# Redesigning a minibinder for tRNA-specific adenosine deaminase

The target is a tRNA-specific adenosine deaminase from the PVC group.

Target sequence: MRIQWPGLPVHEARMRMALRQAKRAAEAGEVPVGAVIYNGGELAGQAWNQTRLLKDPTAHAEMLAITQAAAAAGDWRLMDSILYVTKEPCPMCAGAIVLARIPLVVWGMSDPLRGGALSRFQILQTPELNHRAEILTGVLEEECTAVVKDFFRKRRLENRAAGRLEESTDDDEF

Starting binder sequence: VTLEEAKAVVASGSAEEVARALEELVASTDSKEEIDEVIDLIPERFRPTPEGQSPGVRRLYALVEEIEVER

In silico complex, binder last:
């Protein structure tokens, strides 16, 4: 085995850090996705979803964390990195993971309807691409799921109180 | 170190000072909620930067990881 990854307790500890980022997103009124990147065993990126704050449809937690990690590493290739994200990457972020050459992606909550990495699309497992990440799913899944469900439940209640039409689960898209 | 003292250090201290306060809090309390409250307050100014991470920031986040692993 050429690459040695940490054990599950370390994955869980790092996912809890990503979950803290997701909670910051929720407090800011953002879809609550958080991400951290470790490169060579050290924290290299830490971000939360900011699409509304930055008025940028690409400002997902993963994209911001990748940008930080690449800048910290001095290289756009993150070949010694592990990405932890509270929700399965969308197709855009899965493509970015391929471009960054990230060898391991860990997530909490899978996204069967819109997930780009392994569920709706299988971008991380596409043999025609020039990089295939290893995947570990379900890390702190219940907690990651609860943060997302609580956020959209509160938004539905707020919309109903304001007289706006109820938003669908499609708002979970990030 | 009390919870309020640790929070004050997080607000204004260096990463080394925050790490020390967090270590002292962990030694003085069994409250997971108090420890989480301090970790949640670690400011974004300690995030990774292109200039790299100071030794204090590396120590701080290594400590946070150790705390989380022991839970």
């Amino acid at each position: 085995m050429r690459i040695q990854w940490p054990g599950l307790p370390v994955h869980e500890a790092r996912m809890r850090m990503a979950l803290r980022q997701a909670k910051r997103a929720a407090e800011a009124g953002e879809v609550p996705v958080g991400a951290v990147i470790y490169n060579g065993g050290e924290l290299a990126g830490q971000a939360w979803n900011q699409t509304r704050l930055l008025k940028d449809p690409t400002a997902h937690a993963e994209m911001l964390a990748i940008t930080q990690a690449a800048a910290a590493a001095g290289d756009w290739r993150l070949m010694d990195s592990i990405l932890y994200v509270t929700k399965e990457p969308c197709p855009m972020c899965a493509g970015a993971i391929v471009l960054a050459r990230i060898p391991l992606v860990v997530w909490g909550m899978s996204d069967p309807l819109r997930g780009g990495a392994l569920s709706r699309f299988q971008i991380l497992q596409t043999p025609e691409l020039n990089h295939r990440a290893e995947i570990l799913t379900g890390v702190l899944e219940e907690e990651c799921t609860a943060v997302v469900k609580d956020f959209f439940r509160k938004r539905r209640l707020e919309n109903r109180a304001a007289g706006r039409l109820e938003e669908s689960t499609d708002d979970d898209e990030f | 170190v009390t919870l309020e003292e640790a929070k004050a250090v997080v607000a204004s201290g260096s990463a080394e000072e925050v790490a020390r306060a967090l270590e002292e809090l962990v030694a003085s309390t069994d409250s997971k909620e108090e420890i989480d409250e301090v970790i949640d307050l670690i400011p974004e100014r300690f995030r990774p930067t292109p200039e790299g991470q100071s030794p204090g920031v590396r120590r701080l986040y290594a400590l946070v990881e150790e705390i989380e692993v022991e839970r």

All structures and binding outcomes described here are computed predictions, not measurements.

## The loop after helix 3

The first candidate carries P48Y and underperforms in silico against the template, meaning the best design so far, here the starting sequence. Binder P48 lies in a loop and rests against target L43, A44 and G45. With tyrosine there, the binder cannot be placed reliably. Proline is compact and restricts the backbone, so a large aromatic ring may spoil both the fit and the shape of the loop.

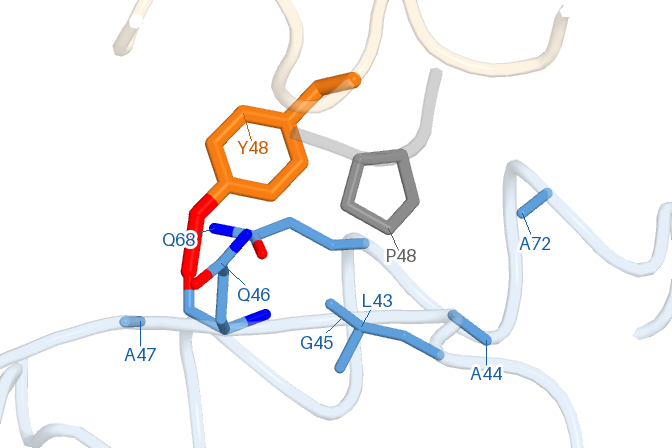
P48Y near target L43, A44, G45 and Q46, with the old side chain gray, the new one orange and target residues blue. Here and below, any dashes link polar atoms that lie close in one sampled model; a bond that most other predictions lack is treated as absent in the text.

One position along, T49V gives a poorer predicted binder. Binder T49 only grazes target A72, yet the variant has no dependable bound position. So slight a contact does not explain the result, though the threonine hydroxyl, which valine lacks, might help organize the loop.

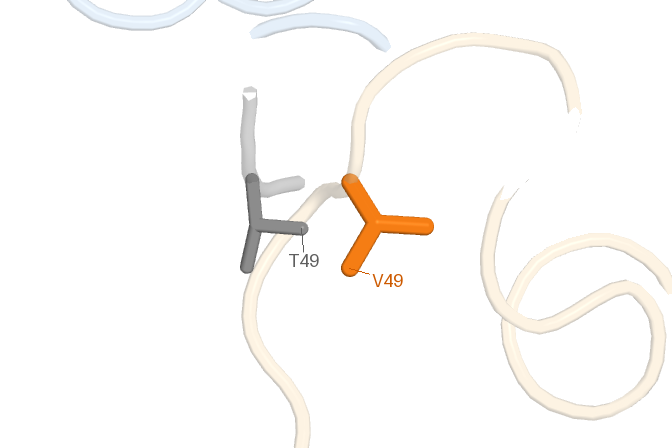
T49V laid onto the template's pose, with no target residue close enough to draw.

## The face of helix 4

With Y61I+E65N, the modelled interaction gets much weaker. In the template, binder Y61 lies against target M17 and L43 and hydrogen-bonds to Q46, while binder E65 leans on target R14 and forms a salt bridge with it. The candidate gives up both an aromatic ring and a negative charge, and its placement becomes uncertain. The two effects cannot be separated here.

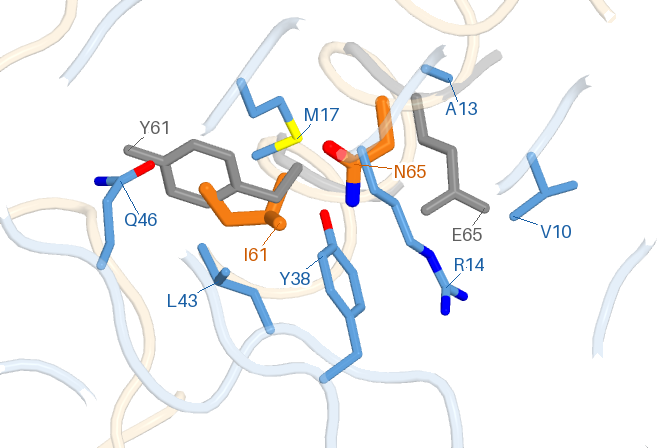
Y61I+E65N laid onto the template's pose, near target R14, M17, L43 and Q46.

E65M alone underperforms by a wide margin in silico. Methionine is long enough to lie along target R14 but cannot pair with its charge, and no convincing complex emerges. This suggests that the salt bridge is a major part of what E65 contributes.

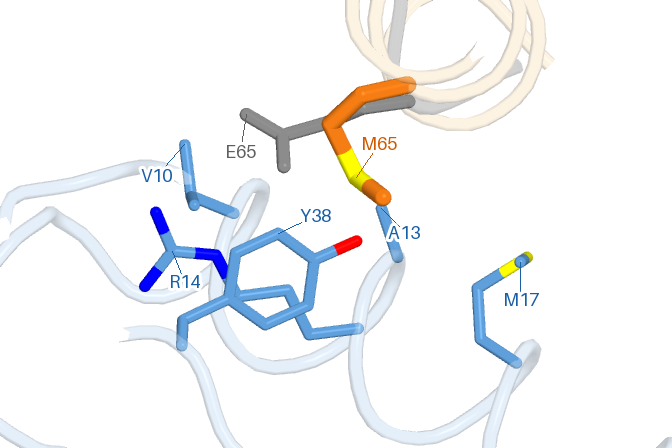
E65M with target V10, A13, R14, M17 and Y38.

## The interface edge and the scaffold

Q53L+V57A outperforms the template in silico and takes its place. In the binder's loop, Q53 hydrogen-bonds to the backbone of target L43, whereas L53 nestles against target E42 and L43. Nonpolar contact may be worth more here than a hydrogen bond that competes with water. Binder position 57, in helix 4, has no lasting target contact either way, but alanine suits a helix better than valine does. Either mutation could be responsible.

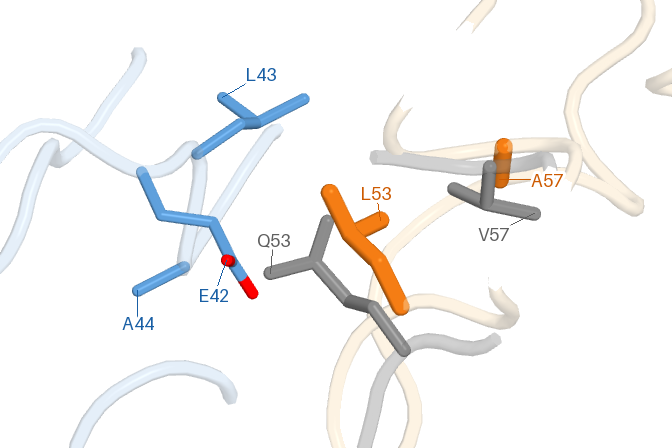
Q53L+V57A with target E42, L43 and A44.

Adding L3P yields a better predicted binder, which becomes the template. Neither residue at this helix 1 position engages the target consistently, yet the interface shifts elsewhere. Binder P43 gains a backbone hydrogen bond to target Q46, and binder R47 gains hydrogen bonds to target Q21 and the Q46 backbone. In exchange, binder I42 and E44 lose hydrogen bonds to target R24 and W48, respectively, and binder P50 leaves target A71. The contacts do not reveal how a distant proline brings this about.

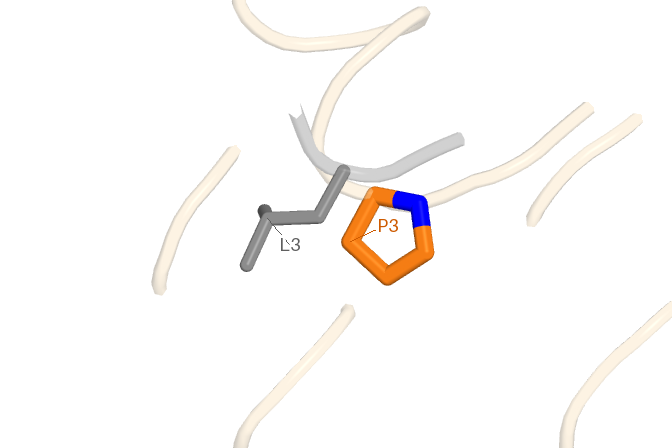
L3P, with no target residue near enough to be shown.

## Charged side chains of helix 4 and the loop

The modelled interface deteriorates with E68L. Binder E68 touches target A13 and forms salt bridges with R16 and R20. Leucine fits against target A13, R16 and M17 but offsets neither arginine, and binder K32 now sits near the like charge of target R16. The hydrogen bonds from binder P43 and R47 also vanish, although I42 and E44 gain others. This basic patch appears to prefer an acidic partner.

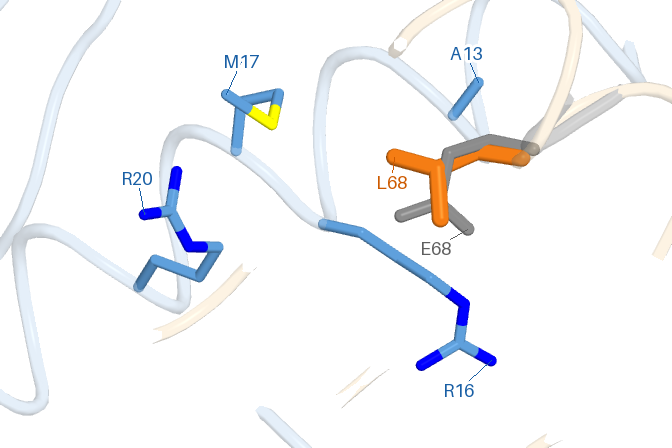
E68L among target A13, R16, M17 and R20.

R47F+E65Q is a far poorer predicted binder, with no trustworthy placement on the target. Phenylalanine cannot reproduce the hydrogen bonds from binder R47 to target Q21 and Q46. Glutamine keeps the shape of E65 but lacks the charge that attracts target R14. Given the E65M result, that loss could suffice, so the cost of R47F remains unknown.

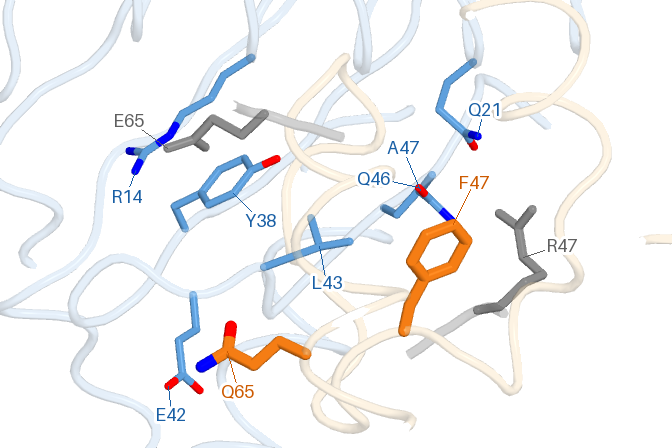
R47F+E65Q laid onto the template's pose, near target R14, Q21 and Q46.

With R58H, the modelled interaction weakens sharply. Binder R58, in helix 4, both lies against target E42 and forms a salt bridge with it. Histidine, shorter and mostly neutral, keeps the contact but not the bridge. The binder also trades the P43 and R47 hydrogen bonds for the contacts it had before L3P. The missing charge pair and this rearrangement may both contribute.

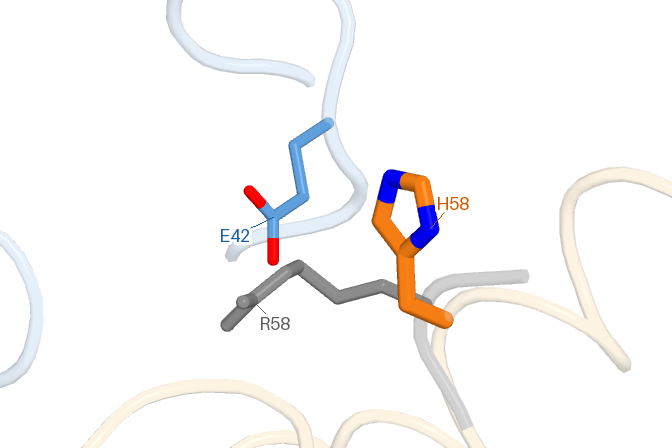
R58H beside target E42.

## Helix 3 and the neighbouring contacts

P43A improves the modelled interface and is carried forward in the template. Alanine preserves the backbone hydrogen bond to target Q46. Earlier in helix 3, binder D36 adds a backbone hydrogen bond to target R20, and binder I39 reaches target M17. Proline tends to distort helices, so removing it plausibly lets this one settle more closely against the target.

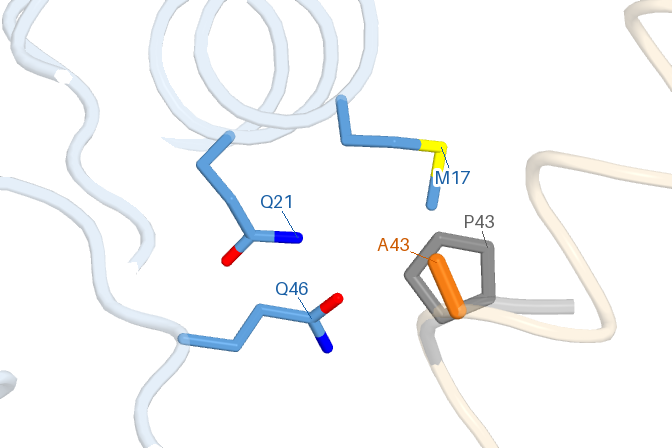
P43A with target M17, Q21 and Q46.

The E65D candidate underperforms in silico. Aspartate retains the salt bridge to target R14 but, being one carbon shorter, no longer lies along that side chain. Binder V64 also loses its packing against target M17, as does binder E68 against target R16. The setback is milder than for any candidate that removes this negative charge, suggesting that charge matters most and length refines the fit.

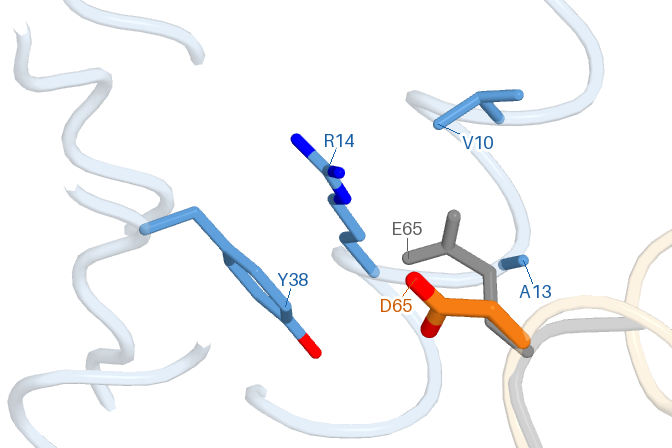
E65D with target V10, A13, R14 and Y38.

P48F makes the modelled interaction much weaker. Phenylalanine covers the same target stretch as proline, L43 through Q46, and also reaches Q68. Binder Y61 gains a hydrogen bond to target Q46, but binder A43 and R47 lose their hydrogen bonds to the target. As with P48Y, the likely problem is a bulky ring disturbing the loop: a side chain can touch more of the target while displacing useful neighbours.

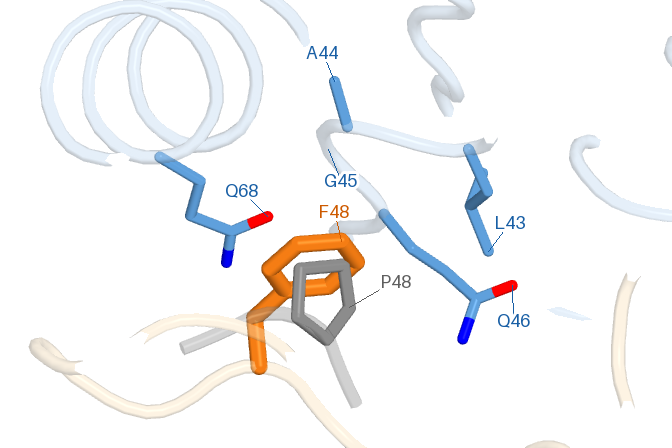
P48F against target L43, A44, G45, Q46 and Q68.

T49K+E65R falls far short of the template in silico. Lysine replaces a threonine that only brushes target A72, while arginine puts a positive charge where binder E65 pairs with target R14. No reliable bound arrangement is found. Repulsion would fit the other results at position 65, though T49V suggests the loop mutation could also carry a cost.

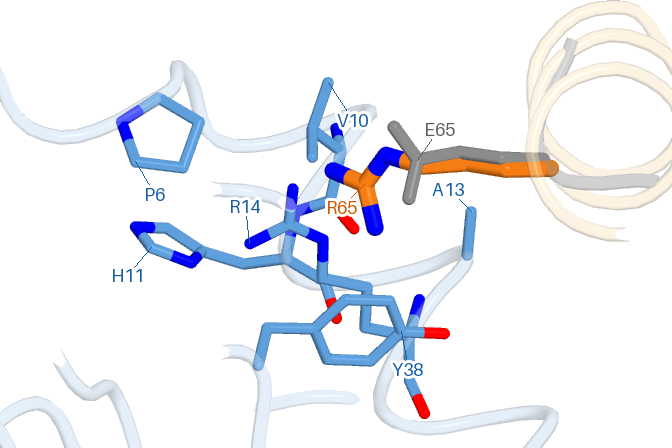
E65R laid onto the template's pose, near target V10, H11, A13 and R14.

With Y61I+E68W, the modelled interface deteriorates markedly. Binder I61 keeps contact with target L43 but, unlike tyrosine, misses M17. Binder W68 spreads across target A13, R16, M17 and R20 at the price of the R20 salt bridge. In helix 3, binder D36 loses its backbone hydrogen bond to target R20, and binder I39 parts from target M17 and R20. Tryptophan may crowd that helix away, but neither mutation is tested alone.

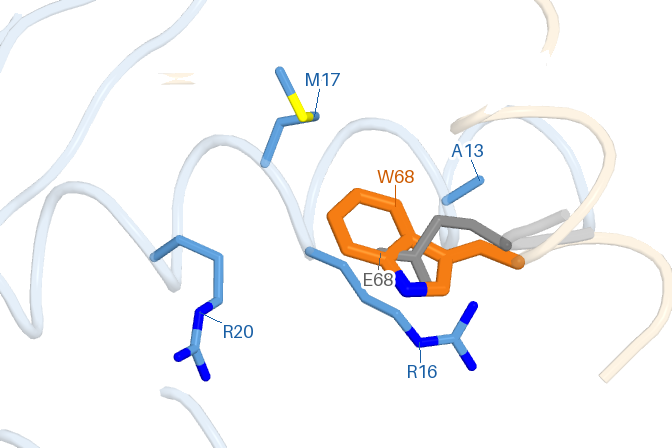
E68W among target A13, R16, M17 and R20.

D36E produces a poorer predicted binder, so the template stays unchanged. Glutamate maintains the salt bridge to target R20, but the backbone hydrogen bond disappears, and binder I39 and V64 both lose touch with target M17. The longer side chain probably upsets the close seating of the helices.

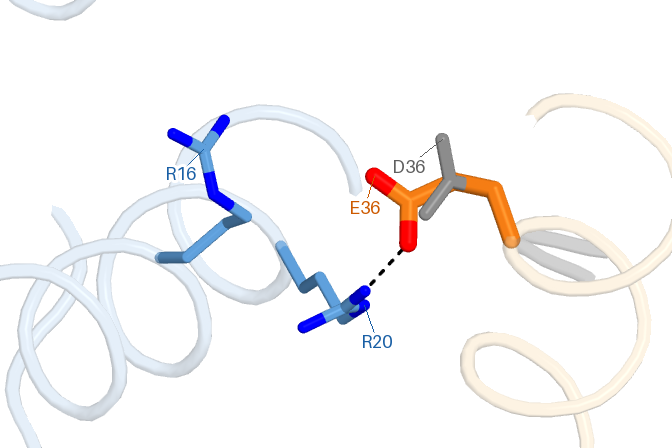
D36E beside target R16 and R20.

## The interface as a whole

The best design carries L3P+P43A+Q53L+V57A. It is a far better predicted binder than the starting sequence, and its interface is modelled with confidence.

Final binder sequence: VTPEEAKAVVASGSAEEVARALEELVASTDSKEEIDEVIDLIAERFRPTPEGLSPGARRLYALVEEIEVER

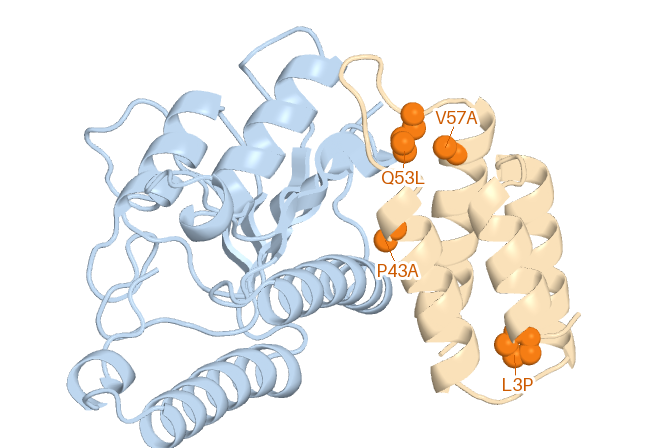
The final complex, with the target pale blue, the binder pale orange and side chains that differ from the start as orange spheres.

The predictions favor matched charges with suitable reach: binder E65 for target R14, binder D36 and E68 around target R20, and binder R58 for target E42. Binder D40 and E44 add salt bridges to target R20 and R24, though no candidate tests them.

Among these charges, the favored design covers target M17 and L43 with nonpolar surface from binder I39, L53, Y61 and V64. It keeps a compact proline at binder position 48, a helix-friendly alanine at 43 and a hydrogen-bonding arginine at 47, all beside target Q46.

The predictions argue against neutralizing the paired charges, changing the length of the acids at binder positions 36 and 65, putting valine at 49, or placing an aromatic ring at 48. Added hydrophobic contact appears to help only where it leaves the salt bridges and the hydrogen bonds around target Q46 intact.